The starting design is a 94-residue helical minibinder set against a bacterial VOC domain-containing protein.

Target sequence: MQFAYTILYVQDVARSIAFYEAAFGLQRRFLHEGGDYGELETGATTLAFSSHQLMTQLGKNPQRARADAPSFEIALTTDDVPAALARAVAAGARQVRAPERMPWGQTIAYVEDGDGVLVELCTPVQSD

Starting binder sequence: NNLSSEEEEFLKKELSEEETKELLAIIERSIKFYKKKGADKKLLKKLEKLVNKYKKSGKPLTRGQLKEMADINFEIVKSAGDIFYAKILLRLAN

Here is the predicted structure of the unmutated complex.
Amino acid sequence: MQFAYTILYVQDVARSIAFYEAAFGLQRRFLHEGGDYGELETGATTLAFSSHQLMTQLGKNPQRARADAPSFEIALTTDDVPAALARAVAAGARQVRAPERMPWGQTIAYVEDGDGVLVELCTPVQSD
Amino acid sequence: NNLSSEEEEFLKKELSEEETKELLAIIERSIKFYKKKGADKKLLKKLEKLVNKYKKSGKPLTRGQLKEMADINFEIVKSAGDIFYAKILLRLAN
């Protein structure tokens, strides 16, 4: 088994993709011309977006994410967490937690995107 | 009928008035998009008639009515040769 992708359910797929490009420097893989599905180029695992409306049409009952009561988060690695946080906030993210050096050596911060998704920004885990 | 009782209950569920308006509008936009892409005209007309019927009723859509329209929309996507998106829709639905 391989972890293939995570699909975020969002209000506006084009807006979400543009935000993740601006906030985190991620690259668009594609956005379907109909506008209800798109993917970022995120390495071996794909970060994808589907509209609430499409998921409802397909028989699901999507709920808005809530960063203050999350059932999940996503994490993005960077070598400079304070700079990544500042970039994300400038692009419209809400700061949830300021950068903090953790006892195990990572620096971690959190933001909330426009759809309530909790996003961790962290330095890579070192194996020593 | 070979549906489970849970499936029958789900298909009877009504969407909200707001959800109904949003979903009918999205399906209308899909129809306009696939007309430009050369989708099957009979399928497009079939879906248009359902959308207009449900708009005129003024009643909330049921999950069953939405599924009926979504199944036709899937055939429209395939008929336009949008095979990559048709595969994505199958993945998302299952």

The structures here are modeled, so read every effect on binding as a prediction rather than a measurement.

The binder's helix 5 lies across the target's strand residues Tyr5, Phe30, Tyr37 and Glu39 and reaches a target helix at Leu54, Met55 and Leu58. Binder helices 2 and 4 meet that same helix at Gln53, Thr56 and Gln57. A target loop carrying His32 and Glu33 touches helix 2, helix 5 and the loop leading into it. Each variant is compared with the baseline, meaning the best design so far.

## Variant 1: position 82

Aspartate 82 to histidine, in the binder loop before helix 5 — predicted call: far worse. Asp82 hydrogen-bonds to the target's His32, whereas the variant cannot be placed reliably on the target. A compact carboxylate is a good acceptor for a histidine NH, and a second imidazole probably cannot reproduce that pairing.

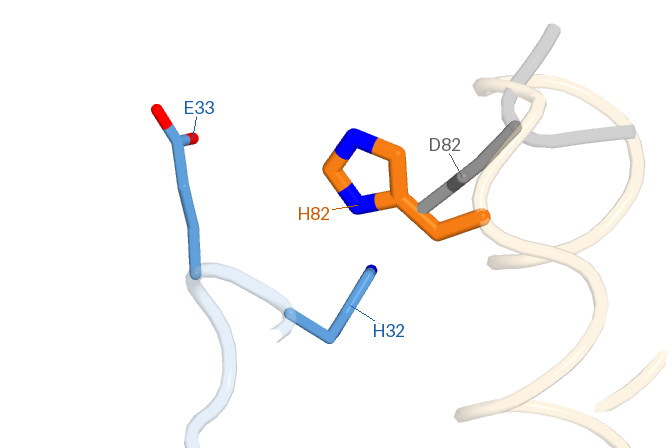
Aspartate 82 to histidine, overlaid on the baseline pose, with the old side chain gray, the new one orange, and target His32 and Glu33 blue. Only one of the repeated predictions is pictured each time, with dashes for its possible hydrogen bonds; the text follows the consensus of the predictions, so the two can differ.

## Variant 2: position 93

Against the baseline, alanine 93 to valine in helix 5 sharply lowers predicted affinity. Ala93 rests against the target's Leu58, and with valine no dependable binding arrangement emerges. Valine is bulkier, branches close to the backbone and suits helices less well, so crowding or local strain is a plausible cause.

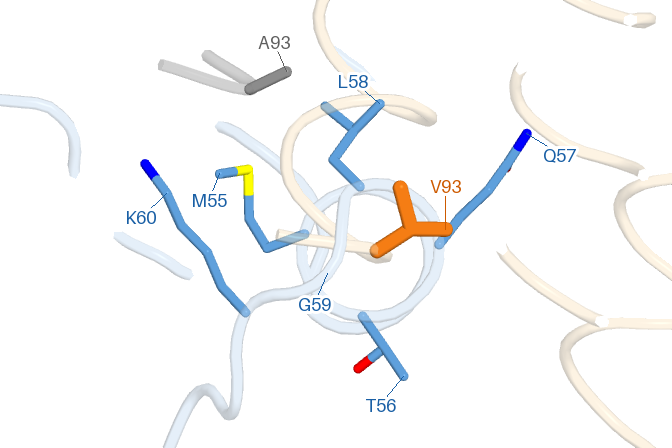
Alanine 93 to valine, overlaid on the baseline pose beside target Met55 through Lys60.

## Variant 3: position 91

Arginine 91 to tyrosine, also in helix 5, is expected to strongly disfavor complex formation. Arg91 lies against the target's Tyr5, hydrogen-bonds to Tyr5 and Tyr37, and forms a salt bridge with Glu39. The variant's placement is uncertain. Tyrosine has neither the positive charge nor the spread of donors that this network appears to need.

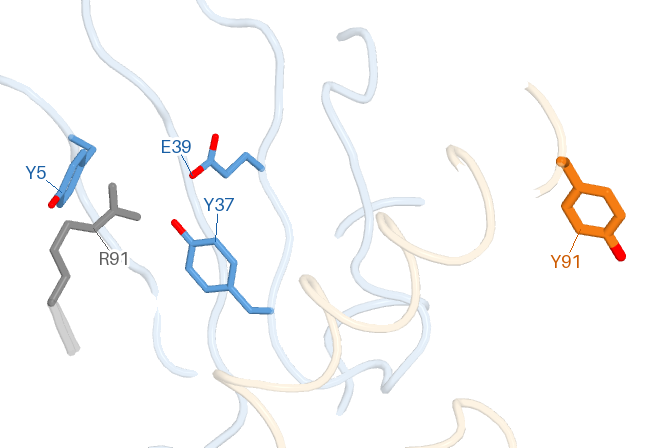
Arginine 91 to tyrosine, overlaid on the baseline pose with target Tyr5, Tyr37 and Glu39.

## Variant 4: position 85

Tyrosine 85 to glutamine, in helix 5, is computed to be far worse. Tyr85 packs against the target's His32, and the variant yields no trustworthy pose. A flexible amide is presumably a poor replacement for a broad, rigid ring beside that histidine.

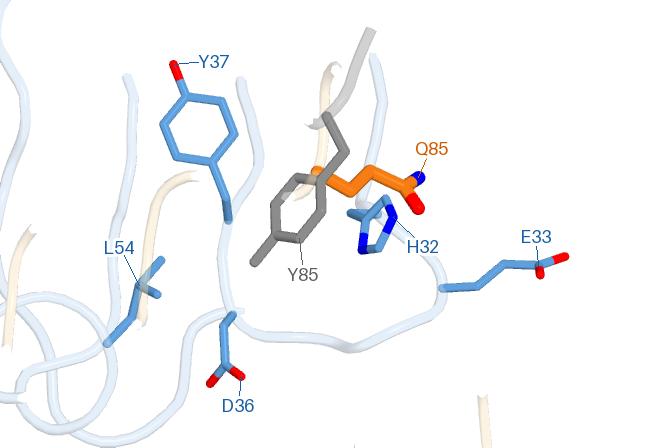
Tyrosine 85 to glutamine, overlaid on the baseline pose near target His32, Asp36 and Tyr37.

## Variant 5: position 33

Relative to the baseline, phenylalanine 33 to leucine in helix 2 raises predicted affinity. Both side chains pack against the target's Glu33, but the neighboring binder residue Tyr34 now gains a hydrogen bond to target His32. The smaller leucine may let the helix settle against this loop, so the benefit could be indirect. Leu33 is carried forward.

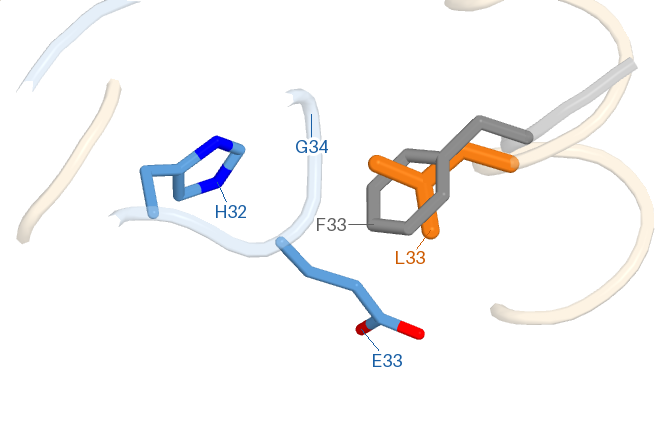
Phenylalanine 33 to leucine, beside target His32, Glu33 and Gly34.

## Variant 6: position 29

Arginine 29 to lysine, in helix 2, is predicted to leave complex formation essentially unaffected. Arginine only grazes the target's Asp36, and lysine only brushes Gly34. The substitution keeps the positive charge, and there seems to be little contact to gain or lose. The baseline retains Arg29.

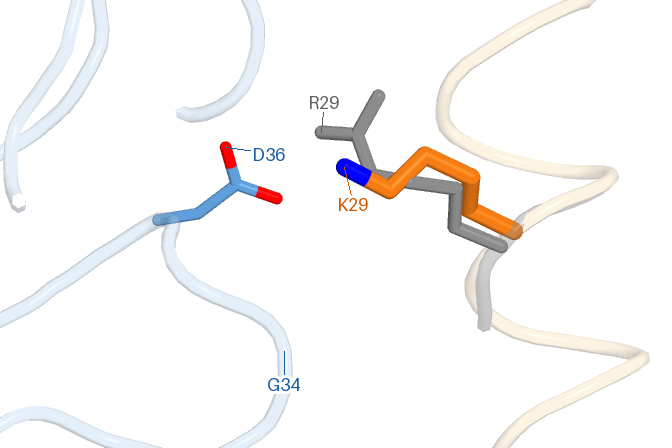
Arginine 29 to lysine, near target Gly34 and Asp36.

## Variant 7: position 85

Tyrosine 85 to glutamine, now with Leu33 in place — predicted call: far worse. The ring that lies against target His32 is removed, and again the binder has no convincing placement. The baseline's added hydrogen bond from Tyr34 to that histidine apparently does not make Tyr85 dispensable.

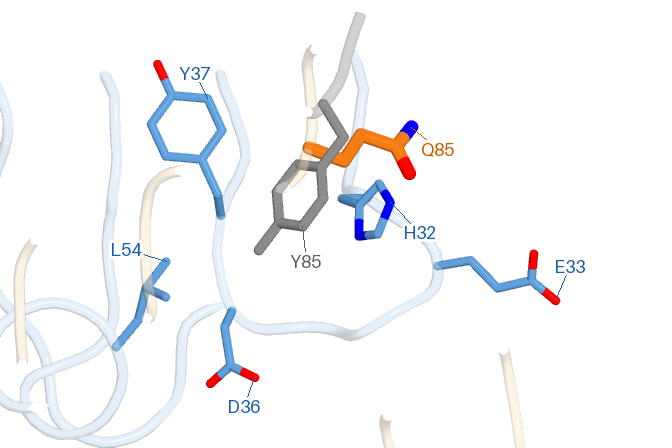
Tyrosine 85 to glutamine, overlaid on the baseline pose near target His32, Glu33 and Leu54.

## Variant 8: position 63

Compared with the baseline, arginine 63 to leucine in helix 4 lowers modeled affinity. Arg63 hydrogen-bonds to the target backbone at Thr56 and Lys60. Leucine's side chain has no donors to offer backbone carbonyls, which may explain the loss, although the variant's pose is too uncertain to show its contacts.

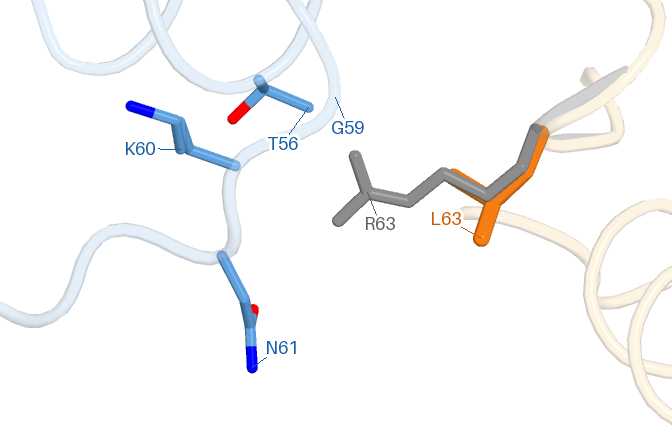
Arginine 63 to leucine, with target Thr56, Gly59, Lys60 and Asn61.

## Variant 9: position 23

Leucine 23 to glutamine, in helix 2, is expected to favor complex formation. Leu23 touches the target's Gln53, Thr56 and Gln57, all polar residues. Glutamine keeps the packing against Gln57 and adds a hydrogen bond to the backbone of Gln53, while binder Glu22 comes to rest against Gln53. An amide probably suits this face of the target helix because it can bond as well as pack. Gln23 joins Leu33 in the baseline.

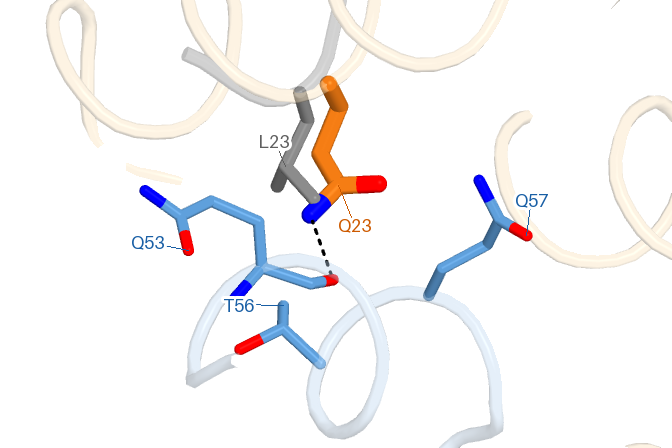
Leucine 23 to glutamine, beside target Gln53, Thr56 and Gln57.

## Variant 10: position 26

For isoleucine 26 to aspartate, a turn farther along helix 2, the computed call is better. Ile26 packs against the target's Asp36 and Gln53. Aspartate keeps the Gln53 contact and hydrogen-bonds to Gln57, though it brings a like charge close to Asp36.

Other contacts shift too. Binder Gln23 now packs against Gln53 and trades its packing on Gln57 for a hydrogen bond, and binder Arg63 gains a hydrogen bond to target Asn61. The binder's Glu22 and Leu92 lose contact with target Gln53 and Ile7, respectively. The new hydrogen bonds seem to outweigh both these losses and the repulsion. Asp26 is carried forward.

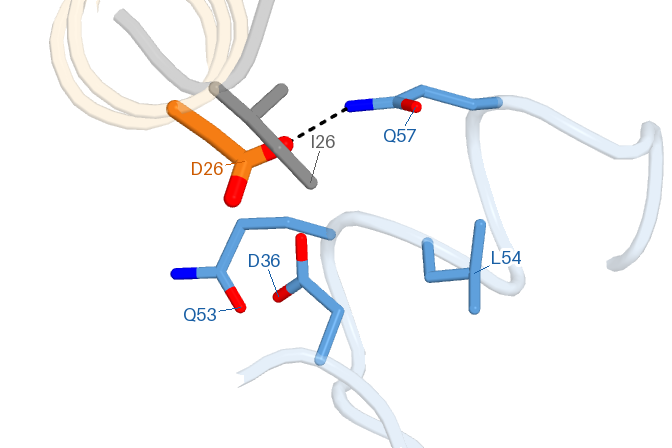
Isoleucine 26 to aspartate, with target Asp36, Gln53, Leu54 and Gln57.

## Variant 11: position 37

Against this baseline, lysine 37 to histidine in helix 2 greatly lowers predicted affinity. Lys37 forms a salt bridge with the target's Glu33, and the variant finds no well-defined position on the target. Histidine is shorter and mostly uncharged at neutral pH, so it probably cannot maintain the bridge.

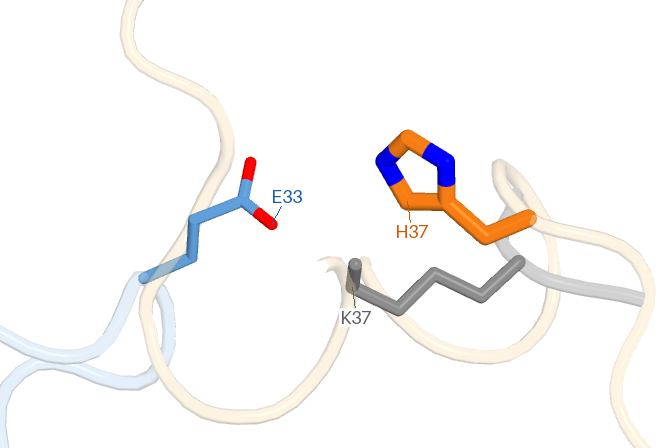
Lysine 37 to histidine, overlaid on the baseline pose beside target Glu33.

## Variant 12: position 85

Tyrosine 85 to glutamine, on the baseline carrying Gln23, Asp26 and Leu33, is predicted to strongly disfavor complex formation. This time the contacts can be read. Glutamine packs against target His32, as tyrosine does, and even hydrogen-bonds to it, but binder Tyr34 loses its own bond to that histidine. A new hydrogen bond need not be a net gain when a ring and a neighboring contact are given up.

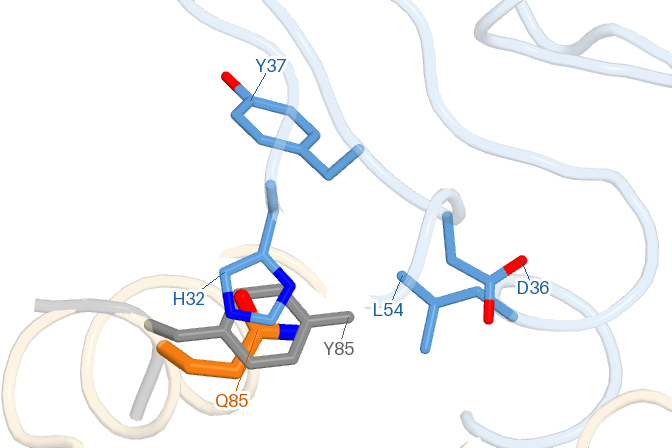
Tyrosine 85 to glutamine, with target His32, Asp36, Tyr37 and Leu54.

## Variant 13: position 85

Tyrosine 85 to arginine — predicted call: worse. Arginine keeps the packing against target His32, hydrogen-bonds to it and adds a salt bridge to target Asp36. However, the binder's Tyr34 and Asp82 both lose their hydrogen bonds to His32, and its Asp26 stops packing against target Gln53. The disruption around the arginine appears to cost more than its own contacts return.

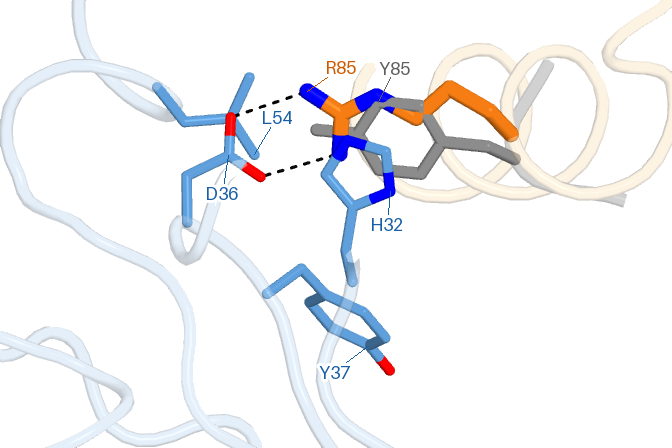
Tyrosine 85 to arginine, with target His32, Asp36, Tyr37 and Leu54.

## Variant 14: position 33

Relative to the baseline, leucine 33 to histidine in helix 2 lowers computed affinity. Histidine retains leucine's contact with target Glu33 and also touches Gly34, so the contacts do not explain the decline. Since leucine outranks both phenylalanine and histidine, this position may prefer an aliphatic side chain to a ring.

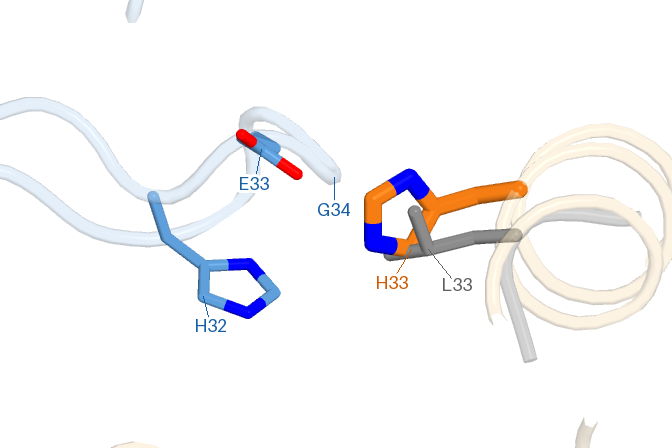
Leucine 33 to histidine, beside target His32, Glu33 and Gly34.

## Variant 15: position 63

Arginine 63 to serine, in helix 4, is expected to disfavor complex formation. In this baseline, arginine hydrogen-bonds to target Asn61 as well as the backbone of Thr56 and Lys60. Serine makes no consistent contact, and Phe10 in binder helix 1 also comes away from target Gly59. Taken with the leucine result, this suggests that the position needs both reach and hydrogen-bond donors.

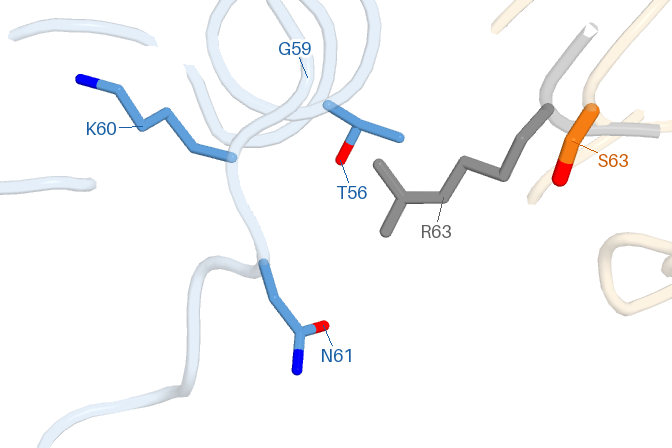
Arginine 63 to serine, with target Thr56, Gly59, Lys60 and Asn61.

## Variant 16: position 85

For tyrosine 85 to leucine, the modeled call is far worse. Leucine still packs against target His32, but binder Tyr34 again loses its hydrogen bond there. Hydrophobic contact alone seems insufficient. Nor can the Tyr34 bond be the whole explanation, since glutamine at 85 also fares badly in the starting design, which lacks that bond. The tyrosine's own fit probably matters too.

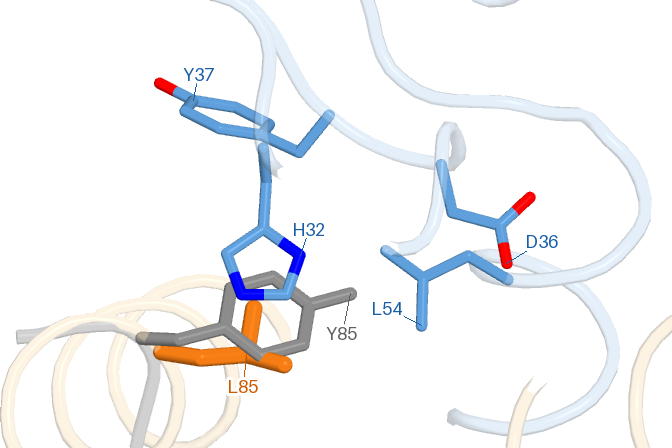
Tyrosine 85 to leucine, with target His32, Asp36, Tyr37 and Leu54.

## Variant 17: position 23

Compared with the baseline, glutamine 23 to tyrosine in helix 2 sharply lowers predicted affinity. Gln23 packs against target Gln53 and hydrogen-bonds to its backbone and to Gln57, whereas tyrosine merely leans on Gln57. The hydrogen bonds from binder Asp26 to target Gln57 and from binder Arg63 to target Asn61 also disappear. The bulky ring plausibly unsettles the surrounding polar network.

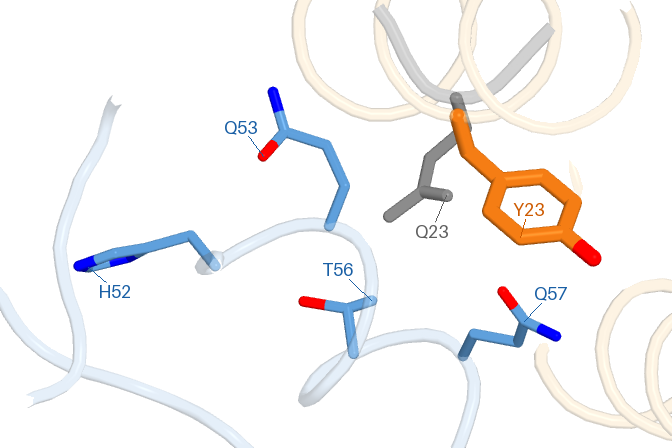
Glutamine 23 to tyrosine, with target His52, Gln53, Thr56 and Gln57.

## The resulting design

The best design combines phenylalanine 33 to leucine, leucine 23 to glutamine and isoleucine 26 to aspartate, all in helix 2. It is predicted to bind far better than the start, and its interface is modeled with confidence.

Final binder sequence: NNLSSEEEEFLKKELSEEETKEQLADIERSIKLYKKKGADKKLLKKLEKLVNKYKKSGKPLTRGQLKEMADINFEIVKSAGDIFYAKILLRLAN

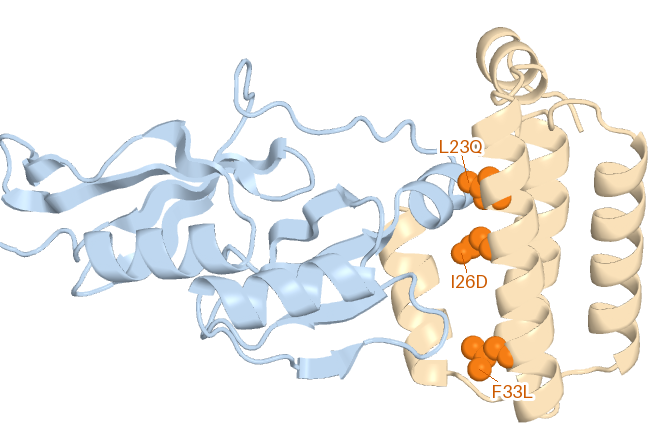
The whole final complex, with the target pale blue, the binder pale orange and the side chains that differ from the start as orange spheres.

## What this target wants

Along binder helix 5, the predictions favor arginine at 91 for the target's Tyr5, Tyr37 and Glu39, and a small alanine at 93 against Leu58. The binder's Phe84, Ile88, Leu89 and Leu92 supply hydrophobic packing nearby, though no variant tests them.

At the target's His32 and Glu33 loop, they favor a binder with tyrosine at 85, aspartate at 82, a positively charged lysine at 37 and an aliphatic leucine at 33, with Tyr34 placed to bond to His32. Against the polar face of the target helix and the loop after it, they favor hydrogen-bonding side chains: glutamine at 23, aspartate at 26 and a long arginine at 63. Binder position 29 accepts arginine or lysine.

The predictions argue against extra bulk at 93, rings at 23 or 33, hydrophobic residues at 23, 26 or 63, and loss of the charges at 37, 82 or 91. They also discourage replacing Tyr85, even with a side chain that makes more contacts of its own.